Designing a minibinder against HisF

The target is HisF, a subunit of imidazole glycerol phosphate synthase, an enzyme of histidine biosynthesis. Its site combines exposed strands with neighbouring helices and loops.

Target sequence: MSLLQWGGGVRTIEDVDRLLKAGADKVGMNSAAVTNPSLITEASDRFGAQCIVVAIDAKHVCDTWHVMTHGGSKDTEIDAIEWAKEAEKRGAGEILLTSVDTDGVKNGFDLKLTETVVNAVRIPVIASGGVGKPEHFPEVFKQTDVSAGLAASIFHENTFSIKQVKDQCKLQGVNIRET

Starting binder, 64 residues: MRRRRSRSFRLFVARDANGEIVMAVFLRARTRLDPRSIFRAAARQDGKFPLDPGWTIELEPLRA

Backbone model:
Amino acid sequence: MSLLQWGGGVRTIEDVDRLLKAGADKVGMNSAAVTNPSLITEASDRFGAQCIVVAIDAKHVCDTWHVMTHGGSKDTEIDAIEWAKEAEKRGAGEILLTSVDTDGVKNGFDLKLTETVVNAVRIPVIASGGVGKPEHFPEVFKQTDVSAGLAASIFHENTFSIKQVKDQCKLQGVNIRET
Amino acid sequence: MRRRRSRSFRLFVARDANGEIVMAVFLRARTRLDPRSIFRAAARQDGKFPLDPGWTIELEPLRA
């Protein structure tokens, strides 16, 4: 059996319970949390904040960012920075932050968004979206205090190798531990 | 507290059943984040990579 689907169908506390009982280490929420923020608190209270990931898709609008739902197609008009703070207040254990502006563009992580969210919350933030070159990895860590940087499809496209990423980290003084 | 530039990181990769890298994550060495949970969340949200029992998650050391 494949890994259980996560994030796409979580709407109720029973869905969270089902995924955790089926072996998931963490449960992610996006649209459901935006629609019903009390779900974050209920899940956090019952299962512990460390189990709850709030995913935020953010798009730059004027002088701030808006929360996007439905795969980035629906603008909720909610301020993404205030939503990150609210998610933390409601009991989220970490934020998976995806920039709609940079995702798939390959011009690097969204440094302004990432730094702004990281400075607004105390829980770990995972940055996603925008990697197109090996130097983009050390860049986000030198420019922000983000806890993690994630890249997916770019490696599948064979644009560059893990070795090239490691070489860029070394060149830029970003230490990658072997253990 | 500001913790830029001089901090250590760990690199993890997720590989498919054929051994091809499908995702990578850099984690600050002192973070409590779990790379398995990040990869599973990303794979489910992206929908472009199969979720199957044959893929692996490995620490990628610096190459000499």

All structures and binding outcomes here come from prediction; none is measured. Each step alters the baseline, the best design so far. Target residues are marked as such, and all others are the binder's.

1. With asparagine in place of Arg3, glutamate in place of Arg10, leucine in place of Ile21 and valine in place of Arg40, predicted affinity stays put. Glu10 trades packing on target Thr179 for a salt bridge with target Arg177, and helix position 40 moves from target Leu3 to Trp6. Leu21 keeps the old contacts, and Asn3 has no steady partner. The new charge pair brings the set no net gain, and the baseline stands.

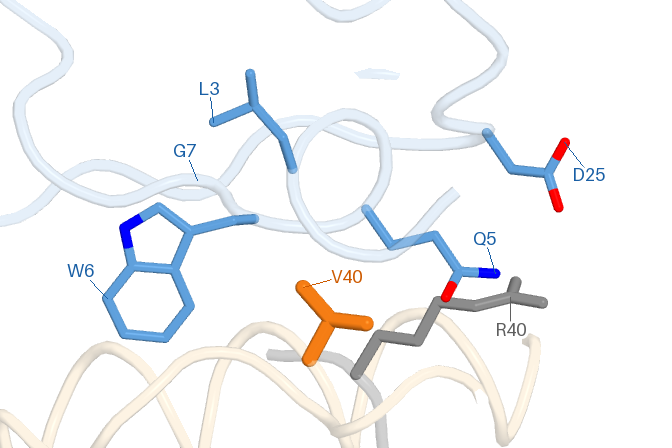
Valine in place of Arg40 near target Leu3 and Trp6, with the old side chain gray, the new orange and target residues blue. Each close-up shows one of several predicted models, with close polar atoms joined by dashes; the text follows the consensus of the predictions, so the two can differ.

2. Next come methionine in place of both Leu27 and Arg44, aspartate in place of Ser37 and tryptophan in place of Arg63, and the computed result is parity. Met27 still rests on target Ala148. Met44 keeps target Trp6 but loses a hydrogen bond to the target's Leu4 backbone, Asp37 approaches the like charge of target Asp25, and Trp63 only grazes the surface. New packing elsewhere may offset these costs. Nothing is kept.

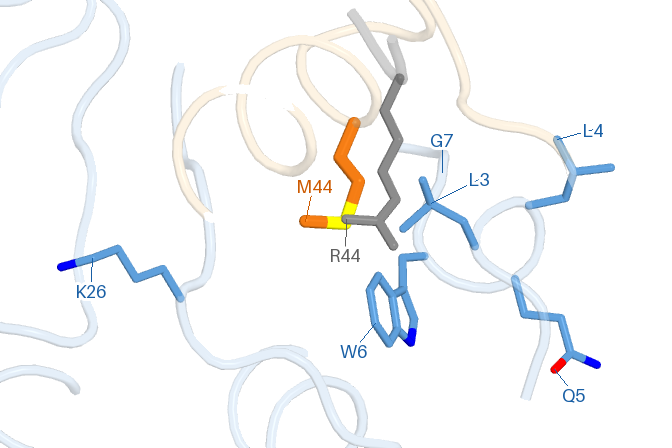
Methionine in place of Arg44, with target Leu4, Gln5 and Trp6.

3. If alanine is put in place of Arg5, the target should find the binder an unchanged partner. This loop arginine only brushes target Phe141 and Lys142, so there is apparently little to lose. Arg5 stays.

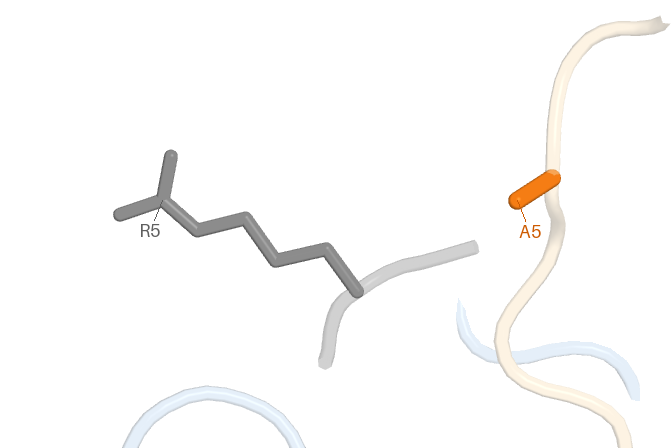
Alanine in place of Arg5, the old binder laid onto the new pose, with no target residue close enough to draw.

4. The variant with tyrosine in place of Ser37 and glutamine in place of Phe49 is predicted to associate as readily as the baseline. Tyr37 keeps target Lys26, reaches target Val53 and hydrogen-bonds to the target's Gly28 backbone. Gln49 gives up the loop's packing on target Ala152, Ser153 and His156. The effects may cancel, or both may be small; neither substitution is kept.

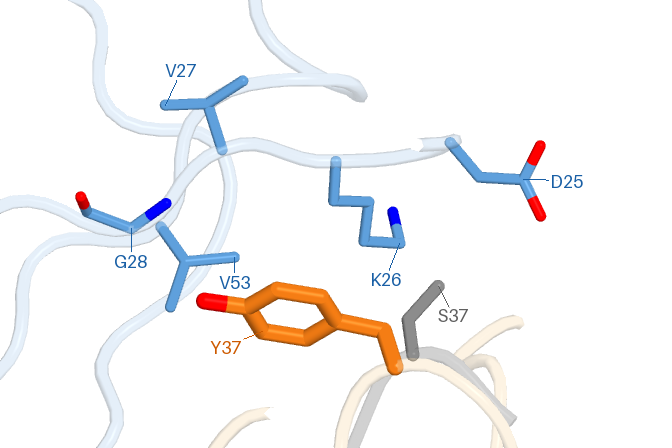
Tyrosine in place of Ser37, with target Lys26, Gly28 and Val53.

5. There is reason to expect that alanine in place of Arg3, histidine in place of Phe26, phenylalanine in place of Leu33 and serine in place of Arg40 together make binding weaker. Phe26, on the second strand, sits among the target's hydrophobic Phe137, Phe141, Val165, Cys169 and Ile176. Histidine keeps the aromatic neighbours and adds hydrogen bonds, but leaves the other three. Burying a polar ring is a plausible cost, though Ser40 also loses target Leu3. The set is dropped.

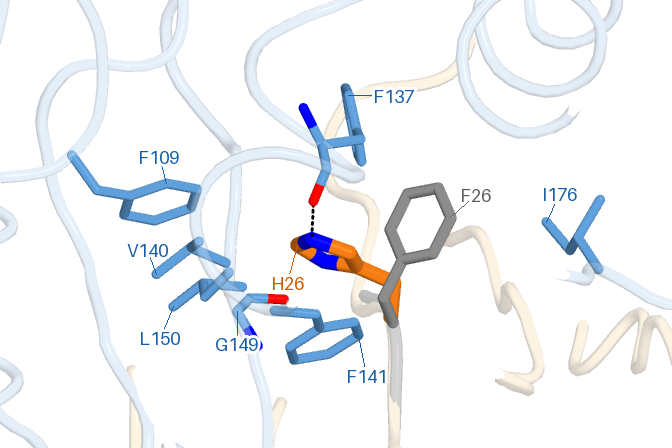
Histidine in place of Phe26, with target Phe109, Phe137, Phe141 and Ile176.

6. Given arginine in place of Ser37 and methionine in place of Ala41, affinity will probably hold steady. Met41 reaches from the helix to target Val53 and Leu96, where alanine has little contact, but Arg37 loses target Lys26 and the binder shifts. The starting design remains the baseline.

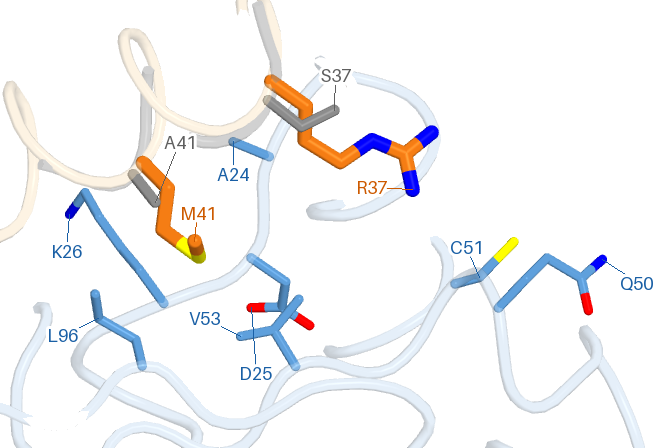
Arginine in place of Ser37 and methionine in place of Ala41, with target Lys26, Gln50, Val53 and Leu96.

7. For valine in place of Phe9, the computed result is a gain over the baseline. This first-strand position keeps its backbone hydrogen bonds with target Asn175 and Arg177 and its packing on target Phe141 and Val174, and adds target Ile176. Valine's branched side chain favors strands, and its smaller size may allow a closer fit. This lone substitution earns the credit and is carried forward.

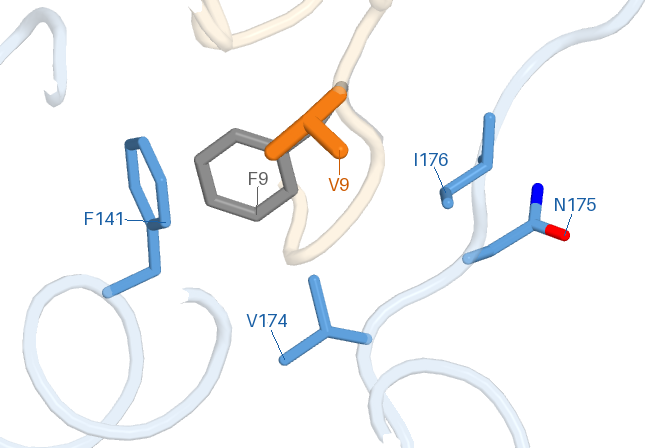
Valine in place of Phe9, with target Phe141, Val174, Asn175 and Ile176.

8. If leucine is put in place of Phe26 and isoleucine in place of Ala41, the target is predicted to find the binder a tighter partner. Leu26 loses target Val165 and Ile176 but keeps target Phe137 and Phe141 and the backbone pairing with target Gly149. Unlike histidine, it is wholly nonpolar. Ile41 extends alanine's contact with target Val53 to Lys26 and Gly28, perhaps filling space beneath the helix. Their shares cannot be separated, and both enter the baseline.

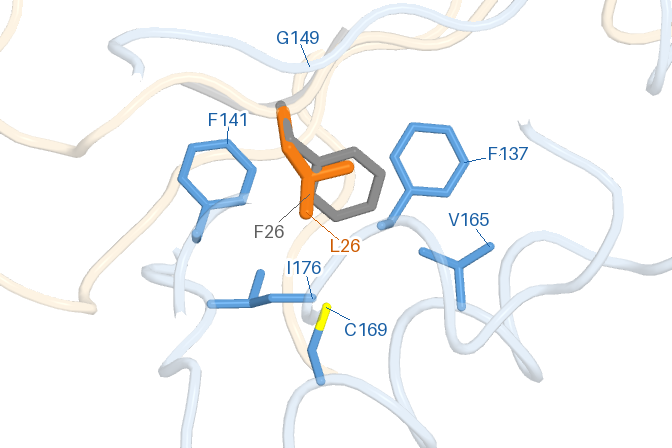
Leucine in place of Phe26, with target Phe137, Phe141, Gly149 and Val165.

9. The variant with valine in place of Arg7, tyrosine in place of both Val25 and Arg28, and proline in place of Glu60 is predicted to associate far less readily. Arg28, on the second strand, hydrogen-bonds to the backbone of target Phe141, Thr144 and Val146, bonds that tyrosine fails to reproduce. Pro60 loses the salt bridge with target Lys166. Val7 and Tyr25 add packing, but the binder shifts and nearby contacts lapse. Losing Arg28 is a likely contributor, and the set is dropped.

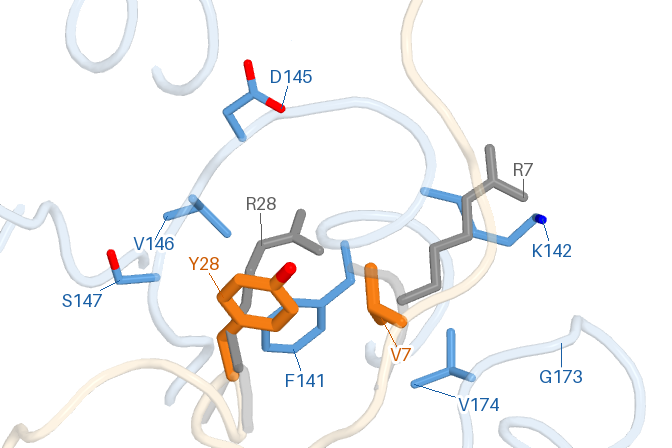
Tyrosine in place of Arg28 and valine in place of Arg7, with target Phe141, Val146, Ser147 and Val174.

10. There is reason to expect that histidine in place of Arg5, aspartate in place of Arg10, lysine in place of Leu11 and glutamate in place of Arg28 make binding weaker. Glutamate cannot donate arginine's hydrogen bonds, and Lys11 loses packing on target Lys166, a like charge. Asp10 pairs with target Arg177, and Arg7 takes over bonds to the target's Phe141 and Thr144 backbone, perhaps softening the loss. The baseline stands.

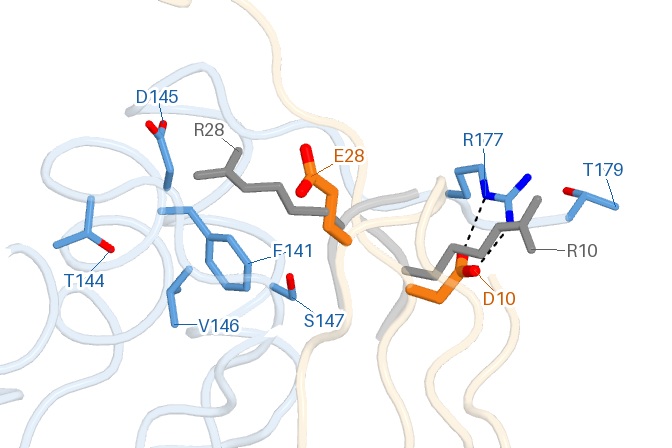
Glutamate in place of Arg28 and aspartate in place of Arg10, with target Phe141, Thr144, Val146 and Arg177.

11. With glutamine in place of Glu60, affinity will probably stay put. The loop keeps its packing on target Ile162 and loses the salt bridge with target Lys166. That bridge seems dispensable, making it a less likely cause of the decline in step 9. Glu60 stays.

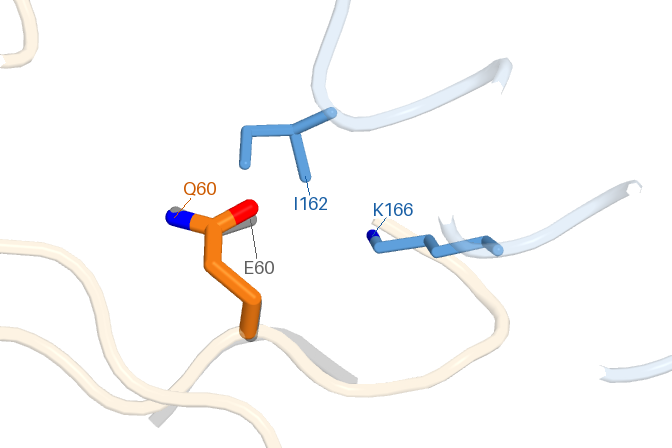
Glutamine in place of Glu60, with target Ile162 and Lys166.

12. For glutamine in place of Arg7, lysine in place of Leu26, asparagine in place of Ile38 and serine in place of Lys48, the computed result is a large loss. The binder cannot be placed reliably, so its new contacts are unknown. A charge facing target Phe137 and Phe141 would be costly to bury, as would an amide where Ile38 covers target Ile126 and Leu150. Either could explain the result, and nothing is kept.

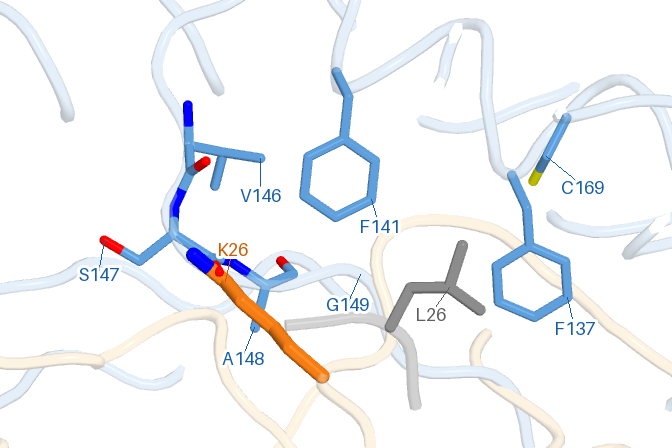
Lysine in place of Leu26, laid onto the earlier design's pose, with target Phe137 and Phe141.

13. If asparagine is put in place of Arg7, the target should find the binder an unchanged partner. Packing on target Lys142 disappears, while the backbone hydrogen bond with target Asn175 persists. This loop position seems to work mainly through its backbone. The baseline stands.

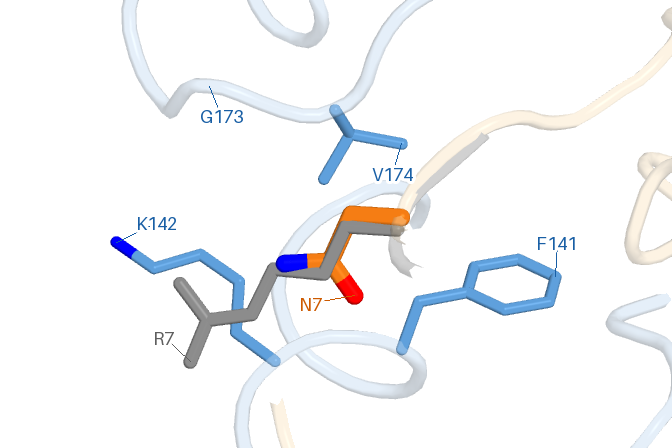
Asparagine in place of Arg7, with target Phe141, Lys142 and Val174.

14. The variant with leucine in place of Met23 and serine in place of Leu27 is predicted to associate less readily. On the second strand, Leu23 keeps target Ala152, but Ser27 largely loses target Ala148. Ile38 and Phe39 also leave target Leu150. Since methionine is tolerated at position 27 in step 2, a sizeable nonpolar side chain there may help seat the helix. Both substitutions are dropped.

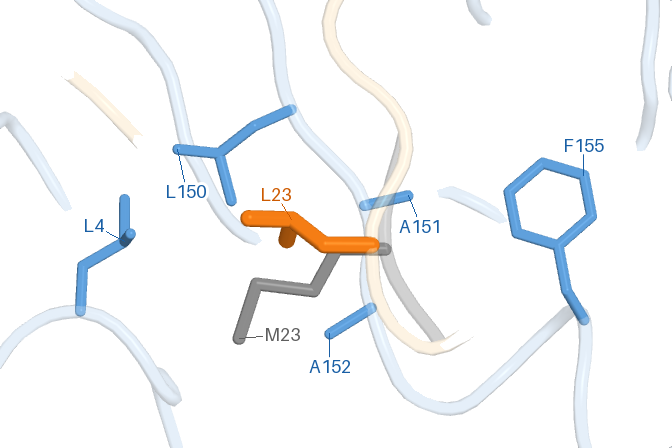
Leucine in place of Met23, with target Leu150, Ala152 and Phe155.

15. There is reason to expect that leucine in place of Phe49 makes binding neither stronger nor weaker. In this baseline the loop phenylalanine no longer has a steady target contact, and leucine finds none either. Phe49 stays.

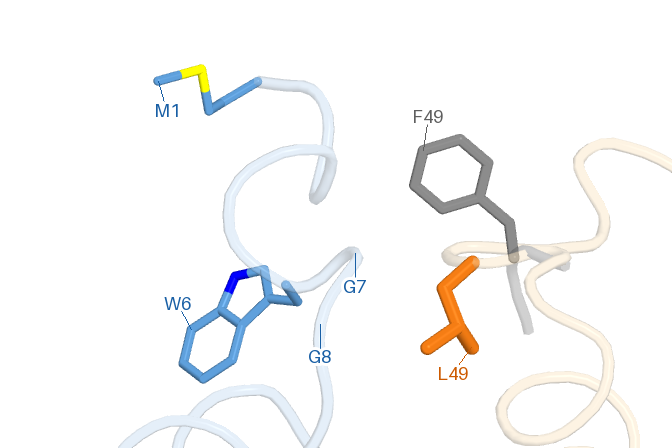
Leucine in place of Phe49, with target Met1 and Trp6.

16. Given asparagine in place of Arg7, glutamate in place of Arg44, glutamine in place of Leu59 and serine in place of Leu62, affinity will probably increase. Glu44 exchanges a hydrogen bond to the target's Leu4 backbone for packing and a hydrogen bond with target Trp6. Position 62 moves from target Glu178 to Ile176, while Gln59 remains marginal. Asn7 alone changes little in step 13, so the gain probably involves the others. All four are kept.

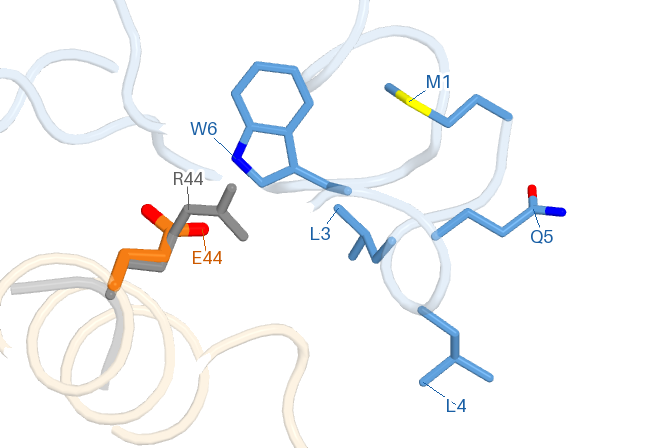
Glutamate in place of Arg44, with target Leu4, Gln5 and Trp6.

The best design combines steps 7, 8 and 16. It is predicted to bind far better than the start, with a confidently modelled interface.

Final sequence: MRRRRSNSVRLFVARDANGEIVMAVLLRARTRLDPRSIFRIAAEQDGKFPLDPGWTIEQEPSRA

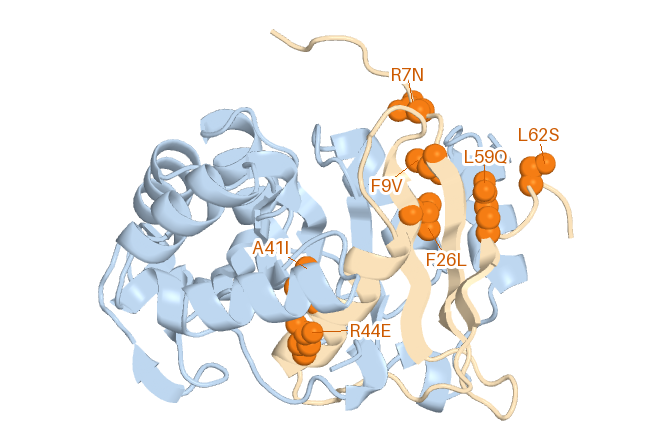
The final complex, target pale blue and binder pale orange, with side chains that differ from the start as orange spheres.

The predictions favor a binder that pairs backbone to backbone along two target segments: positions 7 and 9 with target Asn175 and Arg177, and positions 22, 24, 26 and 28 with target Ser153, Ala151, Gly149 and Ser147. Around target Phe137 and Phe141 they favor moderate nonpolar side chains, valine at 9 and leucine at 26, with arginine at 28 to bond to the target's backbone. They also favor hydrophobic residues at 11, 27, 38 and 41, and glutamate at 44 beside target Trp6, though these are tested only alongside other substitutions.

On the same shared evidence, the predictions argue against polar or charged residues at 26 and 38, serine at 27, and replacing Arg28. Peripheral salt bridges and the side chains at 5, 7 and 49 appear to matter little.